Changing an antibody Fv at its interface with a DUF664 protein

The surface this antibody covered was a largely helical face of a DUF664 domain-containing protein from Bacillaceae, where aromatic and aliphatic side chains lay among acidic and other polar ones. The structures and the binding verdicts drawn from them were all computed, not measured.

Target sequence: MNMYCQSAFHQLEVVIASLSEIIGQLTEEDMQLRPTRGKYSIGELLAHIATIPAADGYITEGASKEKMERFYETVNMKSKDEILDHLFHNFAQLKAQFEYYTEEELQEETTSWWDVRYTRYEWLVQIVAHMYHHRGQLQAMLVHSYNKDLEVLLFE

Starting Fv: VH: DVQLVESGGGLVQPGGSRKLSCSASGFTFSEDEMHWVRQAPEKGLEWVAYISNTGLLTYYADTVKGRFTISRDDPKNTLFLQMTSLRSEDTAMYYCVRGGFDDDGTRVMFWGQGTTLTVSS VL: DIVMTQATSSVPVTPGESVSISCRSSKSLIAIVGQSFLYWFLQRPGQSPQLLIYRASNRGSGVPDRFSGSGSGTAFTLTISRLEAEDVGVYYCMQSYSVPYTFGAGTKLELK

Modelled complex:
């Protein structure tokens, strides 16, 4: 794996390790908390986050809308332990996917089903941004809606 | 030459504690994920623990969760397995395993020689 | 946990023959890019295991081309063409698709 991908995966490990610590400090009751009617609960957001490395791995390969719809139909995470297991597994599979790309393949563009075209490397950069976006969302929900300032290091 | 040298085994009583070490050389230790794998006498292989190259992610077999801790000291090129609440079924040869890539990008799963832990009263 | 099954525990062999060893998984091991997270190791008598095959069909560094892996998904085969005396030992398959990583029980090759 080239050094640019290694750095991106290092930042993914930072977000995953901090999310794992956050999840470890939450109760199963906390997972049901919903700050805004009609929007994610804490548990629903966490399940979404755990799905990202798999979903965006498929997007990196140009998955169709129909493929993504079928993938999302298989997603079913209810407990903290299920979320943690999927987060690790989906990350590990994404890392293995990028270990297999040659330098030429990383520079090839793939097109999402909504017509965004990026190199495979830029998809990886977007996956990092996507994970951090939702960690920020989660932290804001916990701190500002529920006064849960979990003393978790969000960065190294 | 790649080398992995495990140490710290020996005889321990049930309920006891032990820390295994693995000294690594011949590769860039900080770039590779590492594992512990064990083999009970006359038995097959059992994966025990994983640690990522950054040290940020760890995973454990259910049989050792809560009792064993994997860690790494990259400046010293050393992998550790801290074991507590030891049981007779933890008796095994413990292998340190490098899970990385060589210079040409080929997958590497290199095993040390092992260190024997015996848990017996 | 994903169960890895090696149905045959021991195979008597003669140098020069071709031998196949089977491994089955309880769940598909296919990654997003279509490769299977399946490894083969050889443990020679008195030695630690060594990597033979990674991702079902790729030879590890320095592994002779008489070793080949095949299969995908849930069924895998290691084939040794023109077996040599030094190829005796216990052959393990392992999955790295999900934690805990799990091994088959092993298939021992022994000289007749």

Numbering runs sequentially along each chain and follows no antibody scheme.

The first candidate combined heavy-chain L56F in CDR-H2 with light-chain Y97W in CDR-L3. The leucine had rested against target E13 and V14, and the tyrosine against target Q93. The calculation strongly disfavored the pair. No reliable binding arrangement emerged, so crowding by the larger rings was only a possible explanation.

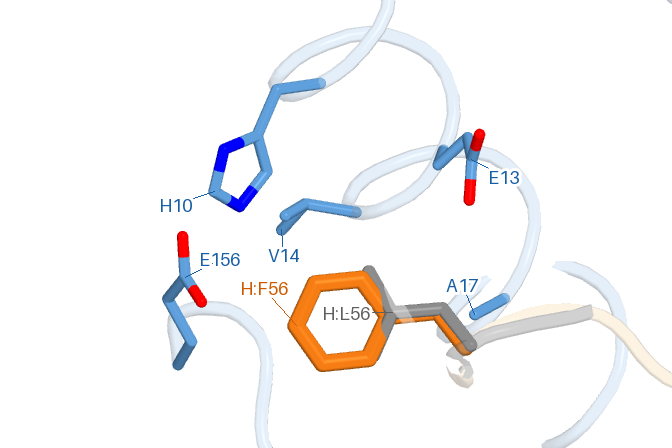
Heavy-chain L56F near target E13, V14 and A17, with the old side chain in gray, the new one in orange and target residues in blue. Only one of the repeated predictions is pictured each time, with dashes for its possible hydrogen bonds; a bond that most other predictions lack is treated as absent in the text.

The next candidate, also made from the starting design, carried heavy-chain L57F in CDR-H2 and light-chain F37N in CDR-L1. The leucine had sat among target E13, I16, A17 and F91, while the phenylalanine covered target Q93 and A96. The result was a large predicted loss. The new ring kept the leucine's partners and reached target F88, but heavy-chain Y50 lost its contact there, suggesting competition for space. The asparagine traded nonpolar packing for a hydrogen bond to target Q93, which may also have been costly.

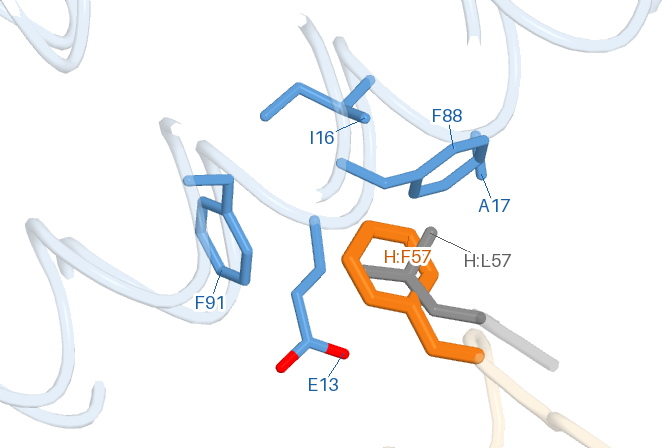
Heavy-chain L57F with target E13, I16, A17, F88 and F91.

Heavy-chain S52N in CDR-H2 was then paired with light-chain F37K. The serine had hydrogen-bonded to target E13, and the phenylalanine lay over target Q93 and A96. These changes were predicted to weaken binding greatly, and the starting design stayed in place. The complex could not be modelled with confidence. A longer side chain may have spoiled the hydrogen bond, or lysine's charge may have been unwelcome beside the target alanine.

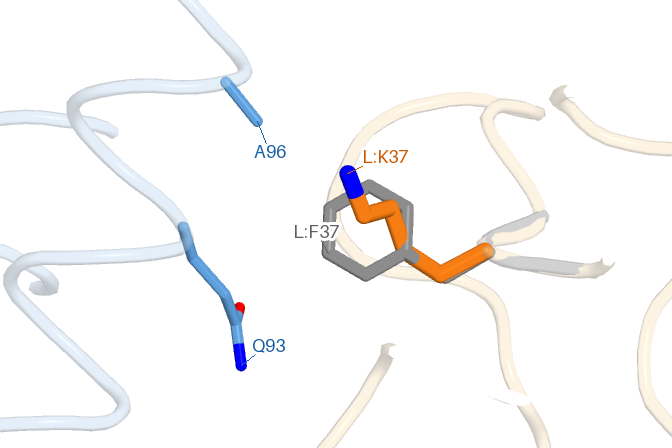
Light-chain F37K laid onto the earlier design's pose, with target Q93 and A96.

Another candidate brought heavy-chain E33D in CDR-H1 and light-chain V99A in CDR-L3. The glutamate had no consistent partner, and the valine touched target F88. This pair was predicted to improve binding, and it became the best design so far. The aspartate formed a salt bridge with target K95, the alanine still reached F88, and neighboring light-chain S98 gained a hydrogen bond to target H89. Either the charge pairing or a closer fit of the trimmed loop could have been responsible.

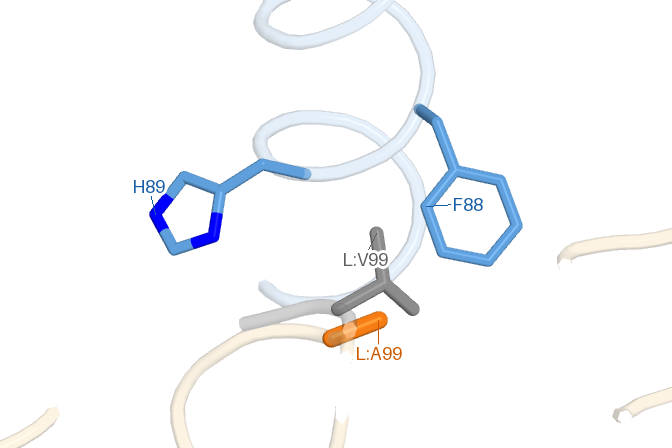
Light-chain V99A beside target F88 and H89.

On that background came heavy-chain D33R and, in CDR-H2, heavy-chain T54W. The aspartate had paired with target K95, while the threonine lay against target H10 and E13 and hydrogen-bonded to E13. A large predicted loss followed, with no trustworthy placement of the antibody. Arginine would have faced a like charge on the lysine, and tryptophan replaced a small hydroxyl-bearing group with a bulky ring, so both were plausible causes.

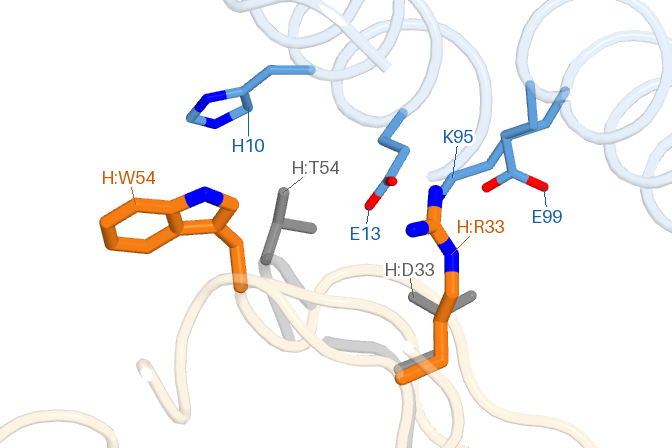
Heavy-chain T54W and D33R laid onto the earlier design's pose, with target H10, E13, K95 and E99.

Heavy-chain F101Q in CDR-H3 was tried with light-chain A99S. The phenylalanine had leaned on target E99, and the alanine on target F88. The candidate was disfavored by the calculation and set aside. Glutamine hydrogen-bonded to the backbone of target M1 and E99, serine stayed against F88, and light-chain F37 picked up target Q93, but the bond from light-chain S98 to target H89 disappeared. Polar groups must shed water to enter an interface, and the new bonds perhaps failed to repay that cost.

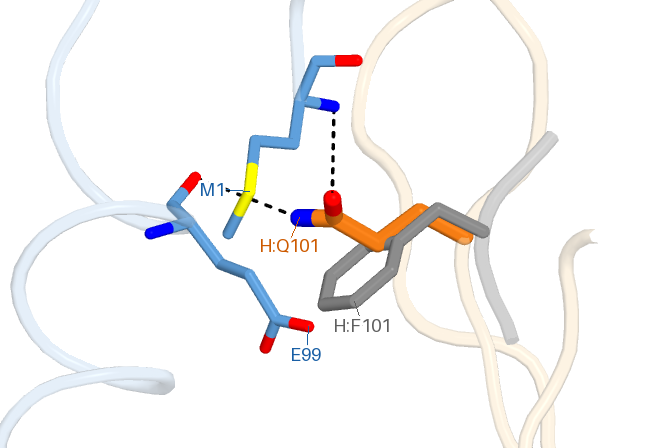
Heavy-chain F101Q with target M1 and E99.

The following candidate made two light-chain changes, F37L and S98H. In the best design so far, the phenylalanine touched target A96 and the serine hydrogen-bonded to target H89. The changes were predicted to strengthen binding, and both were carried forward. Histidine lay against H89 and hydrogen-bonded to both it and target D85, and the backbone of light-chain Y97 gained a bond to H89. Leucine only grazed target Q93 and A96. The histidine contacts were the more visible difference, but removing the phenyl ring may equally have let the light chain settle.

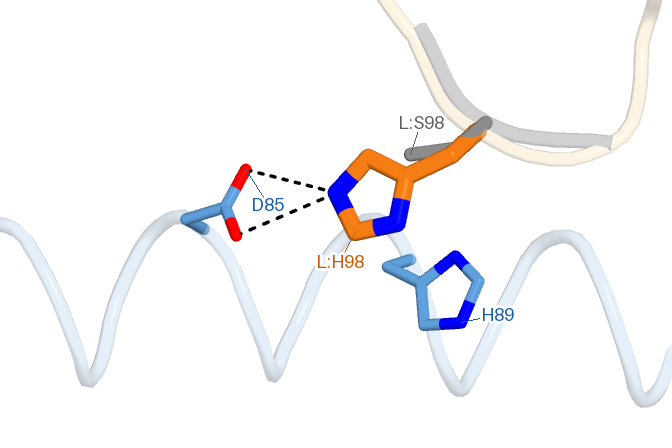
Light-chain S98H with target D85 and H89.

Next came heavy-chain Y59V in CDR-H2 and light-chain Y101K in CDR-L3. The heavy-chain tyrosine had hydrogen-bonded to target D85 and packed against target F88, whereas the light-chain one just brushed target F88 and A92. The pair was predicted to impair binding severely. Neither replacement held a lasting contact. Heavy-chain Y50 and light-chain A99 also came off F88, and light-chain Y97 lost its backbone bond to target H89. Light-chain V33 gained target Q97, but heavy-chain D33 now lay near the like charge of target E99. The two rings had probably supported a shared cluster around F88.

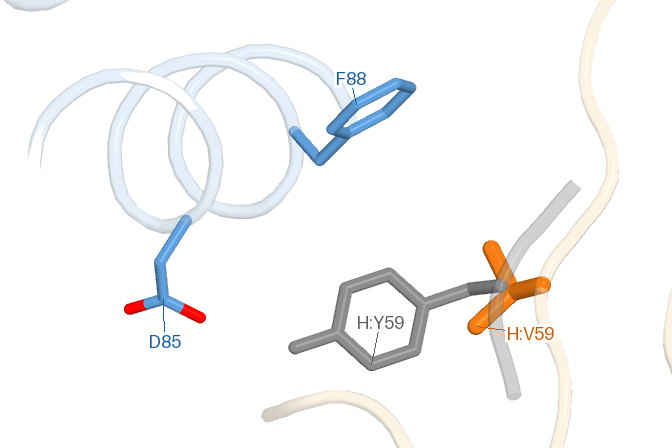
Heavy-chain Y59V with target D85 and F88.

Heavy-chain T54I and Y59E were tested together. The threonine had contacted target H10 and E13, and the tyrosine target D85 and F88, each hydrogen-bonding to the acidic partner. This was a predicted loss against the best design so far. Both replacements kept the packing and lost the hydrogen bond. Neither isoleucine nor a charged glutamate has a side-chain donor for a carboxylate, which suggested that one or both hydroxyls mattered.

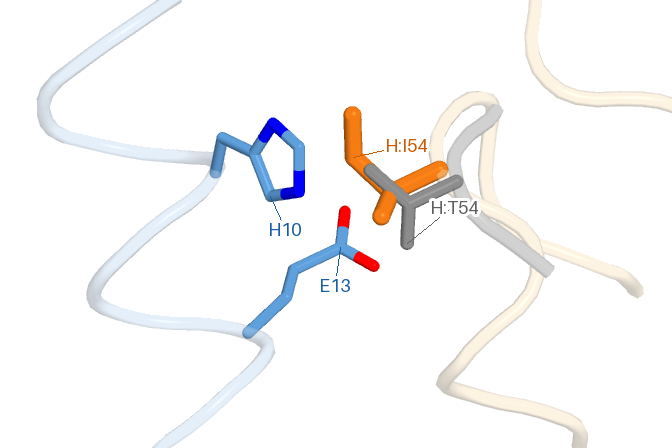
Heavy-chain T54I beside target H10 and E13.

A further candidate joined heavy-chain R107P in CDR-H3 to light-chain A31G in CDR-L1. The arginine had formed a salt bridge with target E99, and the alanine made only glancing contact with target Q93. The calculation favored this candidate, making it the best design so far. Proline had no regular target partner and glycine remained marginal, so their own contacts did not explain the gain. Nearby, however, light-chain I32 gained packing against target A54 and Q93, and light-chain V33 against target Q97. Glycine frees a backbone and proline restricts it, so altered loop shapes may have outweighed the lost salt bridge.

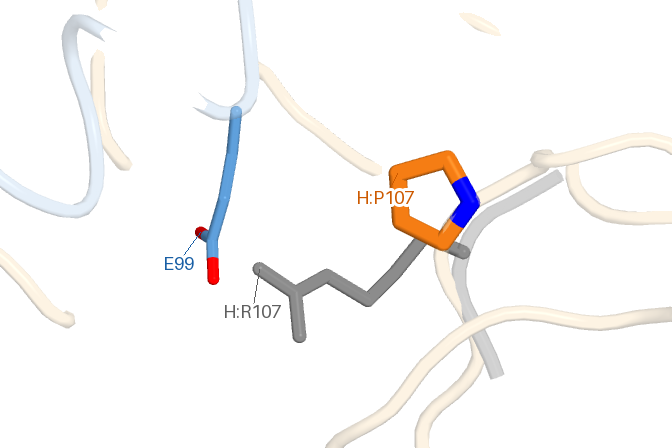
Heavy-chain R107P with target E99.

From there, heavy-chain T54R was combined with light-chain Y97Q. The threonine still touched target H10 and hydrogen-bonded to target E13. The tyrosine lay across target H89 and Q93, with backbone hydrogen bonds to both. Binding was predicted to weaken. Arginine kept the packing but formed neither a hydrogen bond nor a salt bridge with E13. Glutamine bonded to Q93 but gave up the ring's packing and the backbone bond to H89. Light-chain I32 also lost target A54, and light-chain H98 lost target D85. The long, flexible replacements apparently fitted less well, despite their polar groups.

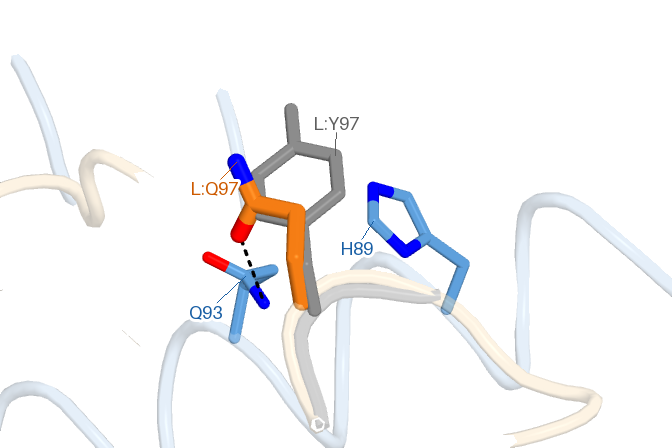
Light-chain Y97Q with target H89 and Q93.

Light-chain I32V and V33T changed adjacent residues in CDR-L1. The isoleucine had reached target A54, G57, Y58, Q93 and Q97, and the valine target E61, Q97, Y100 and Y101. The calculation disfavored the pair. The new valine touched only target Y58, E61 and Q97, while the threonine skimmed target E61, Q97 and Y101. This patch seemed to reward reach and nonpolar surface, though the two changes could not be separated.

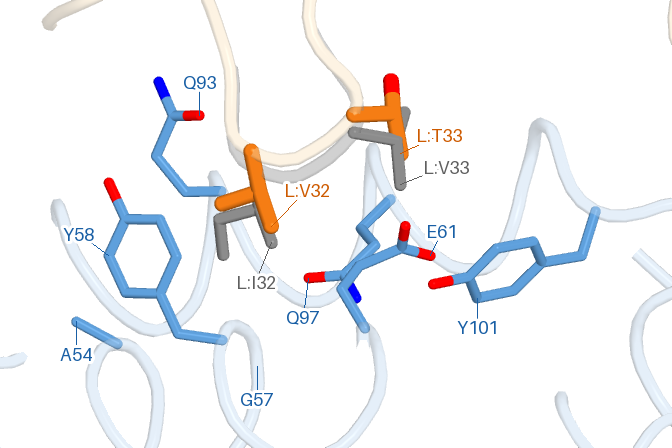
Light-chain I32V and V33T among target A54, G57, Y58, E61, Q93, Q97 and Y101.

Heavy-chain T54S was tried alongside light-chain L37P. The threonine supplied packing at target H10 and E13 as well as its hydrogen bond, and the leucine lightly touched target Q93 and A96. These changes were predicted to impair binding and were not kept. Serine retained the bond to E13 without the packing. Proline made no stable contact, and light-chain I32 slipped off target A54 and Q93. Loss of the threonine methyl group, distortion of CDR-L1 or both could have accounted for it.

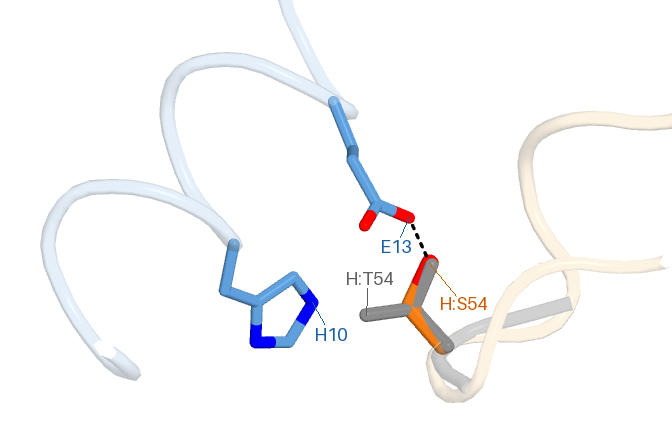
Heavy-chain T54S beside target H10 and E13.

Heavy-chain D33E and light-chain H98S restored two starting residues. The aspartate had paired with target K95 while lying near target E99, and the histidine had hydrogen-bonded to target D85 and H89. Predicted binding was essentially unchanged, so the best design so far was retained. Glutamate now made the K95 salt bridge too, while serine scarcely reached H89. Unless the two effects cancelled, neither the shorter acid nor the histidine's bonds were essential in this background.

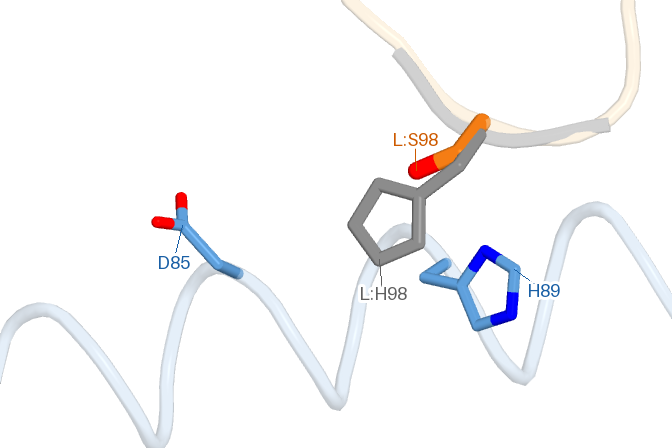
Light-chain H98S with target D85 and H89.

The best design overall was the one that added heavy-chain R107P and light-chain A31G to heavy-chain E33D and light-chain F37L, S98H and V99A. It had a confidently modelled interface and showed a large predicted gain over the start.

Final Fv: VH: DVQLVESGGGLVQPGGSRKLSCSASGFTFSEDDMHWVRQAPEKGLEWVAYISNTGLLTYYADTVKGRFTISRDDPKNTLFLQMTSLRSEDTAMYYCVRGGFDDDGTPVMFWGQGTTLTVSS VL: DIVMTQATSSVPVTPGESVSISCRSSKSLIGIVGQSLLYWFLQRPGQSPQLLIYRASNRGSGVPDRFSGSGSGTAFTLTISRLEAEDVGVYYCMQSYHAPYTFGAGTKLELK

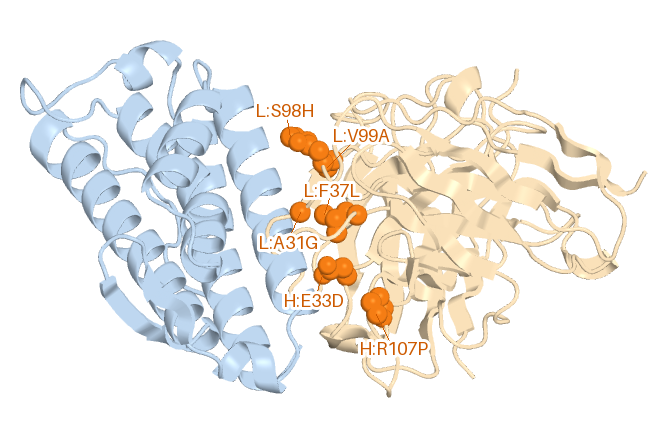
The whole final complex, with the target in pale blue, the binder in pale orange and side chains that differ from the start as orange spheres.

Because every candidate carried two changes, the preferences at single positions remained inferences. Around target E13, the predictions favored small hydroxyl-bearing residues at heavy-chain S52 and T54, with threonine offering both a hydrogen bond and packing, and aliphatic heavy-chain L56 and L57 alongside. Around target D85, F88 and H89, they favored the rings of heavy-chain Y50 and Y59 and light-chain Y97, with a small nonpolar light-chain A99. Light-chain H98 fitted there but appeared optional.

Across target Y58, Q97 and Y100, the favored design used hydrophobic light-chain I32 and V33, with light-chain G31 and L37 in the same loop. It placed an acid at heavy-chain position 33 opposite target K95 and kept heavy-chain F101 against target E99, where a salt bridge appeared dispensable. The predictions argued against bulkier residues in CDR-H2, a positive charge facing target K95, polar residues or proline at light-chain position 37, and trading established nonpolar packing for new hydrogen bonds.